A surface rich in serine, glycine and alanine offers little hydrophobic bulk to bury, and its exposed backbone groups must give up water when covered. The site on this ester cyclase from Hyphomicrobiales posed that problem, with small residues on its strands bordered by charged groups and scattered nonpolar side chains. All structures and outcomes described here were computed rather than measured, and remain plausible but untested predictions.

Target sequence: MSPTEVRDFAQRLMREVWEPYDHTALARFYHPDMIGHHRAQTLTLDDVRSRLQWDVQNFGASSYDIRDIVADEDKFAIRFIFSCSLLKAGTAFRTEVTYFYHLRDGRISAFWLLSDTDFDYRQHPE

Starting minibinder, 75 residues: GRYRGAGGYTLEELIENLEATIRRLRRALRRAENDDDDDDDDEDDLDAVIADFSPSQLRRQIRFLSRRLRRYQSQ

Modelled complex:
Amino acid sequence: MSPTEVRDFAQRLMREVWEPYDHTALARFYHPDMIGHHRAQTLTLDDVRSRLQWDVQNFGASSYDIRDIVADEDKFAIRFIFSCSLLKAGTAFRTEVTYFYHLRDGRISAFWLLSDTDFDYRQHPE
Amino acid sequence: GRYRGAGGYTLEELIENLEATIRRLRRALRRAENDDDDDDDDEDDLDAVIADFSPSQLRRQIRFLSRRLRRYQSQ
């Protein structure tokens, strides 16, 4: 893909998968055998799907404010500010997120997730 | 589920919270597109987050949450 097409892919990924929390769109963007990385853990596509399914049950209004995309032909980095409310607690949070993504044949083959905090939004107040 | 920490919300409570969130988003959209005054007393954390959303973000969030609400109401 050209860097322009990779940049468009990055924008569509956020708009079509993450913003609506739509796990049914994952196959358009991710290889089934992709490997993700977060806090020295590896993540499968099933793990990504589970994260999206948790998000859609627990987040209220949210925003992915894209601040930078750096695109090459087979990889991109994206930095955004994620803001949302938690439906159960009624509280809100905001965090900065960076991903590095690798692409193969027009789909994500690997990613590395970096955040400016130790926040793990799968841990919630109980 | 059986997980008590995750089981604190009933379906009815989830529906109510989604409805309230959608109302706040619609109010914010009206302010952004019409008459900008008005910030009456919506000063909690959720309103602070929503205040930064653009009109196009507000419209998308209303659409996404409304679809989610209809899905829960059909269960």
């Amino acid at each position: 893909m050209s860097p322009t097409e990779v940049r468009d892919f990055a924008q569509r990924l956020m708009r079509e998968v993450w913003e609506p929390y739509d796990h049914t769109a994952l196959a358009r963007f991710y290889h089934p055998d992709m490997i993700g990385h977060h806090r020295a853990q590896t993540l499968t596509l099933d793990d990504v799907r589970s994260r999206l399914q948790w998000d859609v049950q627990n987040f209220g209004a949210s925003s992915y404010d894209i601040r930078d995309i750096v695109a090459d032909e087979d990889k991109f980095a994206i930095r955004f500010i994620f803001s949302c409310s938690l439906l159960k607690a009624g509280t809100a949070f905001r965090t900065e997120v960076t991903y590095f993504y690798h692409l193969r044949d027009g789909r994500i083959s690997a990613f590395w997730l970096l955040s400016d905090t130790d926040f793990d939004y799968r841990q919630h107040p109980e | 589920g059986r997980y008590r920490g995750a089981g604190g919300y009933t379906l009815e409570e989830l529906i109510e919270n989604l409805e309230a969130t959608i109302r706040r988003l619609r109010r914010a959209l009206r302010r952004a597109e019409n008459d900008d005054d008005d910030d009456d007393d919506d000063e909690d954390d959720l309103d602070a987050v929503i205040a930064d959303f653009s009109p196009s973000q507000l419209r998308r969030q209303i659409r996404f949450l409304s679809r989610r609400l209809r899905r829960y109401q059909s269960q």

The binder's first helix lay against target Leu87 and Ala61, its second against target Ser83, Ser85 and Arg94, and its third along target Val56 to Ser63 and beside Glu19 and Pro20. Each design carried one substitution in the baseline, meaning the best design so far, and was compared with it. A substitution was carried forward only if the design ranked higher.

R60L, in the third helix, was predicted to be harmful. Binder Arg60 had rested against target Glu19 and formed a salt bridge with it, despite the nearby positive charge of target Arg15. The leucine variant could not be placed reliably, which suggested that the ion pair outweighed any repulsion.

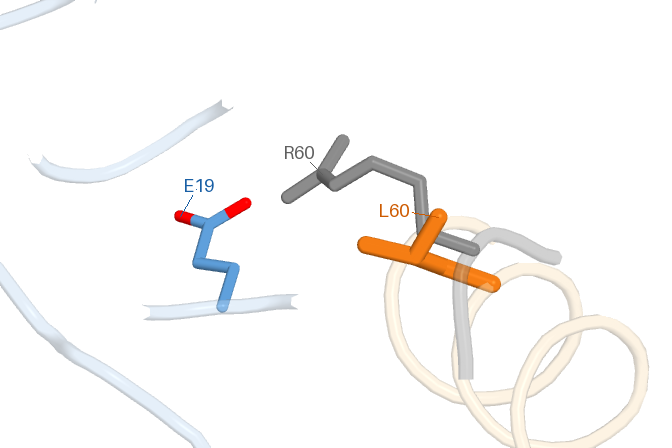
R60L is shown beside target Glu19, with the old side chain gray, the new one orange and target residues blue. In every panel, a dashed line is a polar contact in that particular model; only those that persist from model to model count as bonds in the text.

Y72I, late in the third helix, left the ranking about the same. Binder Tyr72 had only grazed target Val56 and Gln57, and isoleucine made no consistent contact, so there was apparently little to lose.

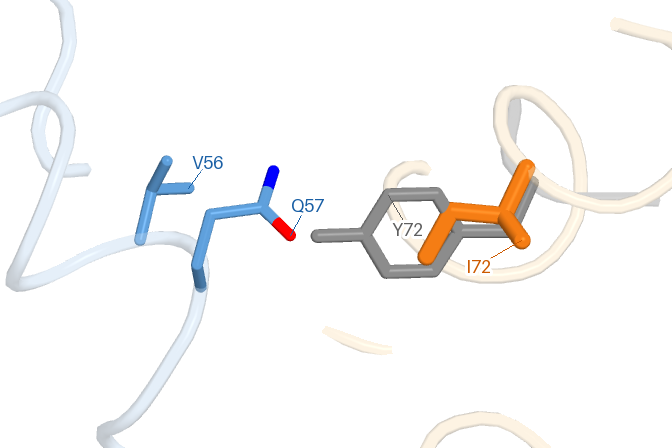
Y72I is shown with target Val56 and Gln57.

The Q57H design ranked higher and became the baseline. In the binder's third helix, glutamine had hydrogen-bonded to target Ser63, whereas histidine lay against Ser63 and bonded to the backbone of target Ser62. A ring that both covered the strand and paired with it probably explained the gain, although binder Arg60 lost its packing against target Glu19.

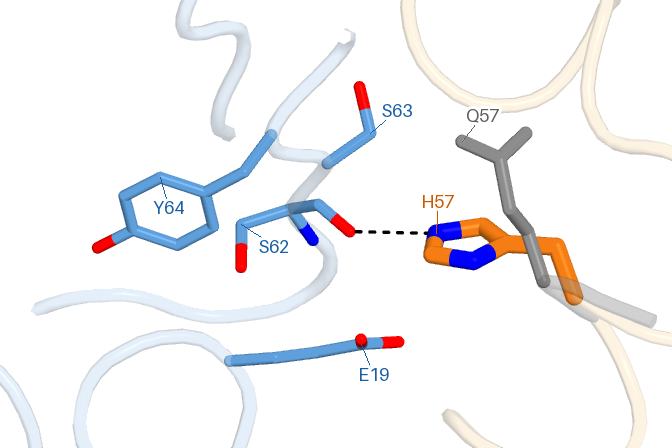
Q57H is shown with target Glu19, Ser62, Ser63 and Tyr64.

Q61R, one helical turn further on, was predicted to be very harmful. Binder Gln61 had hydrogen-bonded to the backbone of target Ser62, and with arginine no dependable complex emerged. The longer, charged side chain may not have fitted so close to the strand.

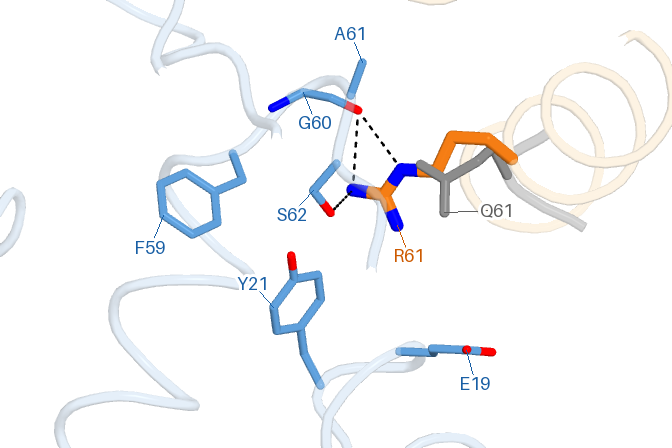
Q61R is shown with target Glu19, Tyr21 and Phe59 through Ser62.

With R68F, also in the third helix, the design ranked far lower. Binder Arg68 had packed against target Val56 and hydrogen-bonded to the backbone of Val56 and Phe59. A phenyl ring cannot donate such bonds, which likely contributed to the variant's uncertain placement.

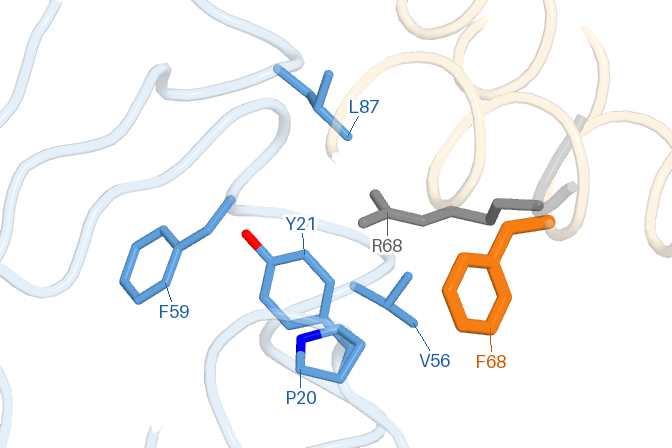
R68F is shown with target Pro20, Tyr21, Val56, Phe59 and Leu87.

L14N, in the first helix, ranked lower. Binder Leu14 had brushed target Gln57 and Leu87, and asparagine kept only the faint contact with Gln57. So small a change explained little, although asparagine's weaker preference for helices may have mattered.

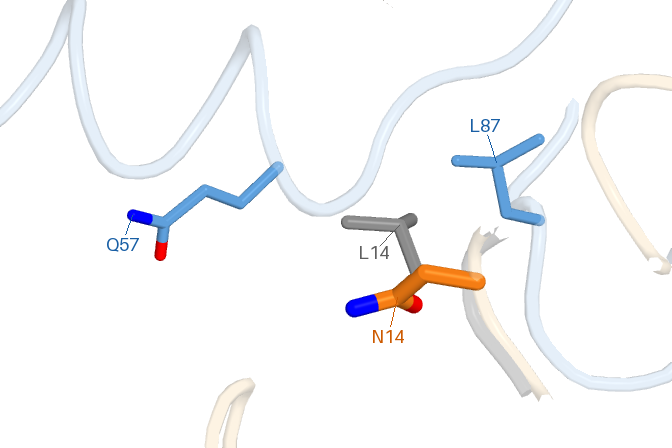
L14N is shown with target Gln57 and Leu87.

A6M, in the binder's opening loop, was predicted to be harmless. Alanine had lightly touched target Trp54 and Asn58, while methionine settled against Asn58. This closer contact brought no evident advantage, and alanine was retained.

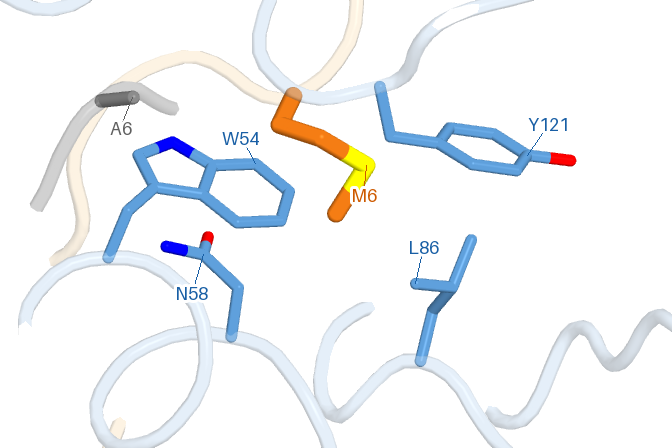
A6M is shown with target Trp54, Asn58, Leu86 and Tyr121, with the old binder laid onto the new pose.

The N17I substitution, in the first helix, was predicted to be harmful. Binder Asn17 had both leaned on target Leu87 and hydrogen-bonded to its backbone. Isoleucine preserved only the packing, and its greater hydrophobicity apparently did not repay the lost bond.

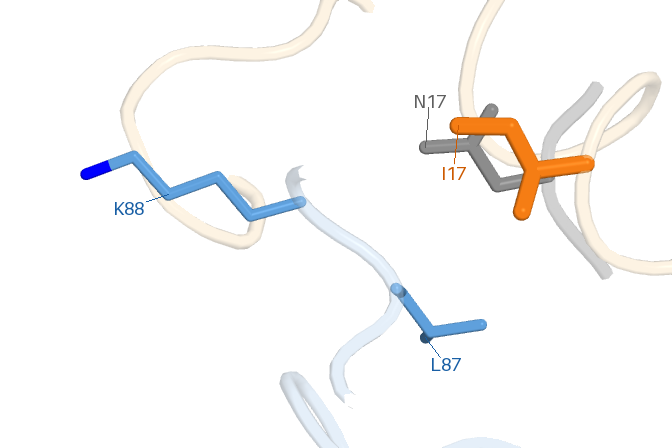
N17I is shown with target Leu87 and Lys88.

H57F ranked far lower. Binder His57 had bonded to the backbone of target Ser62 while covering Ser63, and the phenylalanine variant had no convincing position on the target. An aromatic ring alone seemed insufficient without histidine's hydrogen-bonding nitrogens.

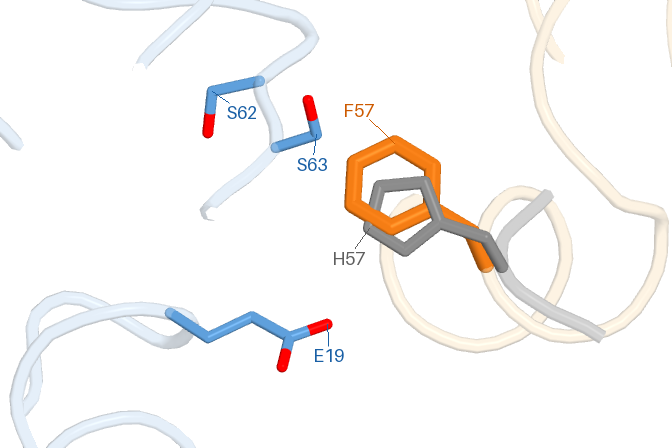
H57F is shown with target Glu19, Ser62 and Ser63, with the variant laid onto the earlier design's pose.

In the second helix, L46F gave a design that ranked lower. Binder Leu46 had rested on target Ser85. Phenylalanine reached target Ala61 as well, as did binder Gln61. These added contacts did not explain the decline, though the ring may have been too bulky for the space above the strands.

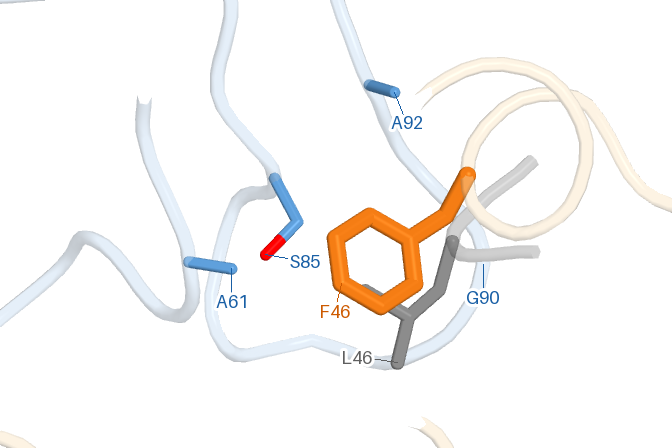
L46F is shown with target Ala61, Ser85, Gly90 and Ala92.

H57M was predicted to be very harmful. Methionine might in principle have covered target Ser63, but it could not replace histidine's bond to the backbone of target Ser62, and the modelled complex was unreliable. Together with the phenylalanine result, this pointed to a need for a polar group at binder position 57.

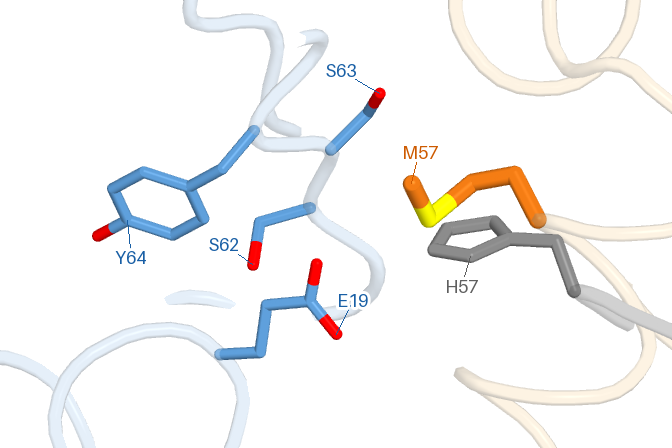
H57M is shown with target Glu19, Ser62, Ser63 and Tyr64.

The L14W design ranked far lower. Binder Leu14 had made only glancing contact with target Gln57 and Leu87, yet tryptophan left the binder's placement in doubt. Since asparagine had also fared poorly, a medium-sized nonpolar residue may have been needed to support the binder's own shape.

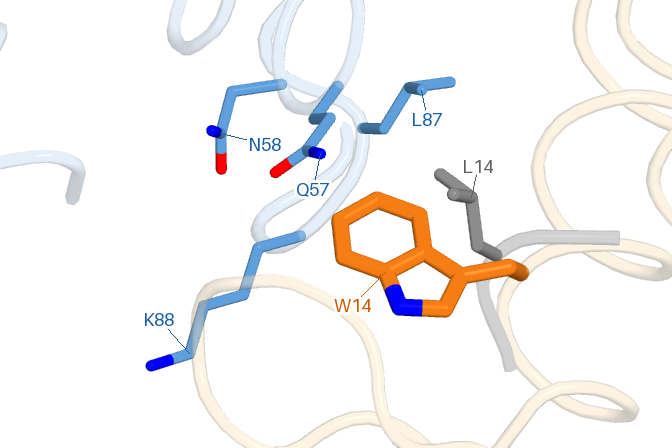
L14W is shown with target Gln57, Asn58, Leu87 and Lys88.

L65N, in the third helix, was predicted to be harmful. Binder Leu65 had covered target Gly60, whereas asparagine scarcely reached Gly60 and Ala61. Binder Thr21, Ile50 and Phe64 gained contacts with target Gly60, Ala61 and Tyr21, respectively, but target Glu19 lost both its salt bridge to binder Arg60 and its packing with binder Phe64. Leucine probably filled the space over the glycine and kept the helix seated.

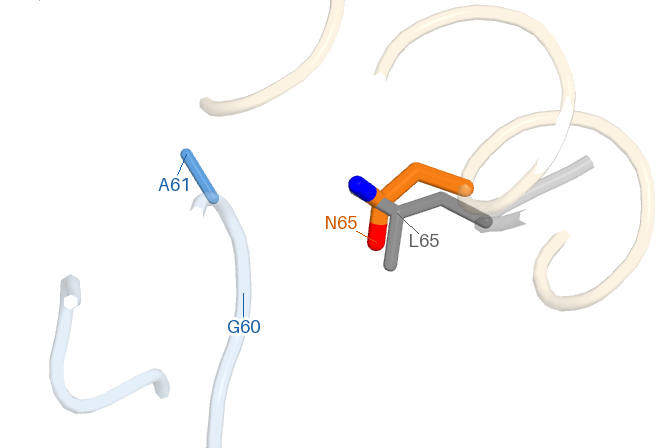
L65N is shown with target Gly60 and Ala61.

R68M ranked lower. Methionine kept the packing against target Val56 but lost arginine's bonds to the backbone of target Val56 and Phe59, and the binder sat differently. A flexible chain seemed better tolerated than phenylalanine, but both results suggested that these bonds helped orient the binder.

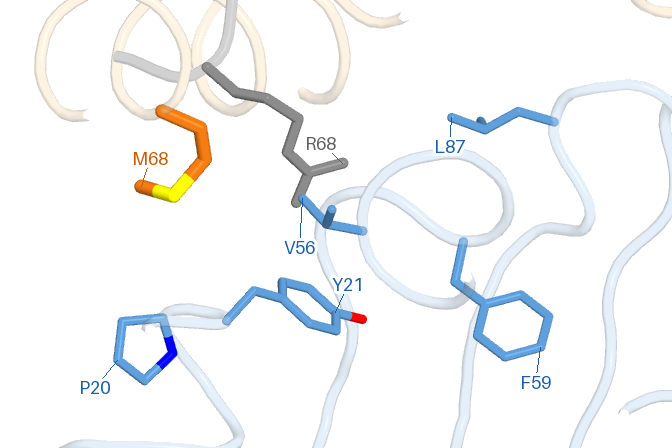
R68M is shown with target Pro20, Tyr21, Val56, Phe59 and Leu87.

R60I was predicted to be very harmful. It removed binder Arg60's salt bridge with target Glu19, and no trustworthy arrangement was found. Loss of the charge plausibly hurt both this design and the leucine one, with isoleucine's β-branching perhaps adding a cost within the helix.

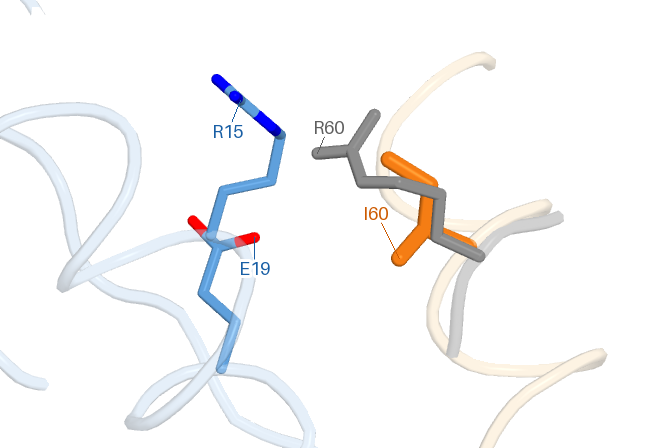
R60I is shown with target Arg15 and Glu19.

F64L, in the third helix, was predicted to be helpful and joined Q57H in the baseline. Binder Phe64 had lain against target Glu19 and Pro20. Leucine kept only the proline contact, while binder Tyr72 gained a hydrogen bond to the backbone of target Val56. The smaller side chain may have let the end of the helix settle closer.

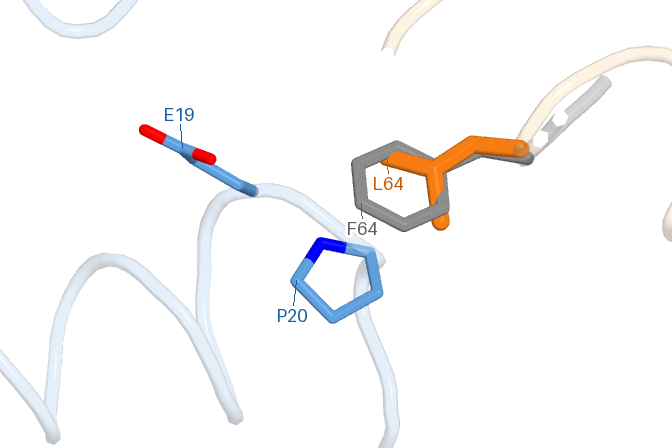
F64L is shown with target Glu19 and Pro20.

G7M, in the opening loop, ranked about level with the baseline and was not kept. Binder Gly7 had skimmed target Lys88, and methionine touched target Asn58 and Lys88 just as lightly. Binder Leu14, which in this baseline packed against target Leu87, lost that contact without evident cost.

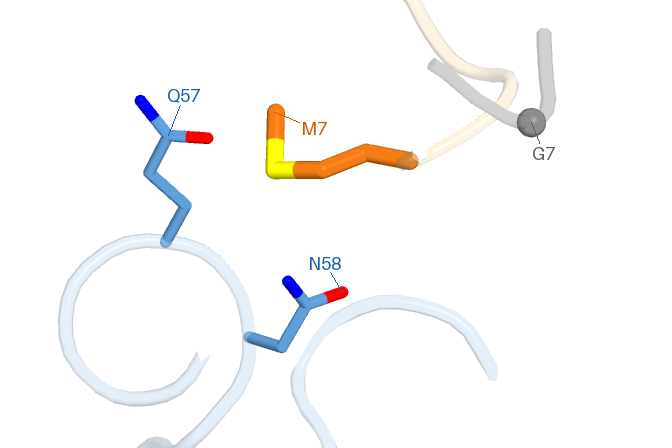
G7M is shown with target Gln57 and Asn58, with the old binder laid onto the new pose.

With L46V, the design ranked higher, and the substitution was kept. In this baseline, binder Leu46 had only marginally touched target Ala61, Ser85 and Gly90, whereas valine fitted against target Ser85 and Thr91. Binder Thr21 gained packing with target Gly60 and Ala61, and binder Ile50 with Ala61, although binder Asp45 lost its contact with target Thr91. Given the opposite result with phenylalanine, less bulk here probably let the first two helices approach the strands.

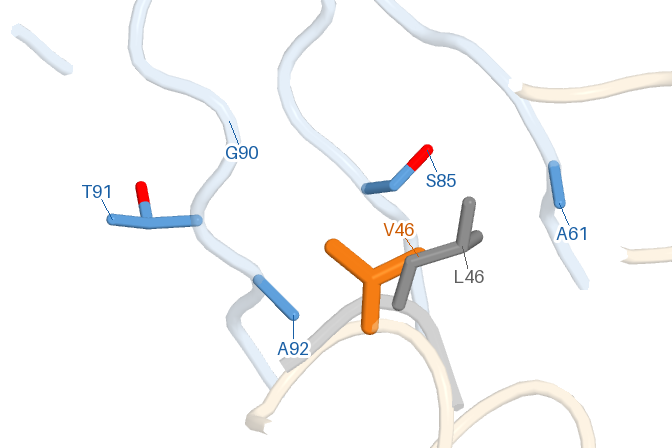
L46V is shown with target Ala61, Ser85, Gly90, Thr91 and Ala92.

The best design overall combined Q57H, F64L and L46V. It ranked far higher than the start, and its interface was predicted with confidence.

Final sequence: GRYRGAGGYTLEELIENLEATIRRLRRALRRAENDDDDDDDDEDDVDAVIADFSPSHLRRQIRLLSRRLRRYQSQ

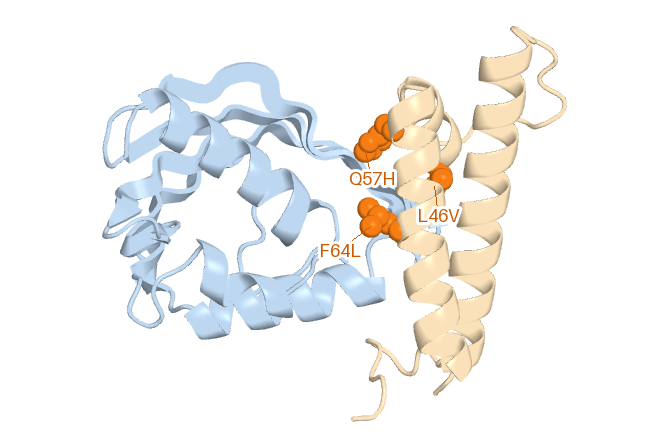
The final complex is shown with the target pale blue, the binder pale orange and the side chains introduced by L46V, Q57H and F64L as orange spheres.

Taken together, the predictions favored a binder whose third helix paired polar side chains with the target's exposed backbone. Binder His57 and Gln61 bonded to target Ser62, binder Arg68 bonded to target Val56 and Phe59, and binder Arg60 supplied a positive charge opposite target Glu19. In the first helix, binder Asn17 added a further backbone bond at target Leu87. Around these anchors, the predictions favored aliphatic side chains of modest size: binder Val46 on target Ser85 and Thr91, binder Leu64 on target Pro20, binder Leu65 over target Gly60, and leucine at binder position 14.

The substitutions tried at binder positions 6, 7 and 72 made little difference, although Tyr72 was tested before it gained its hydrogen bond. The changes to the binder that the predictions disfavored were nonpolar replacements at positions 17, 57, 60 and 68, arginine at 61, asparagine in place of leucine at 14 or 65, and large aromatic rings at 14 or 46.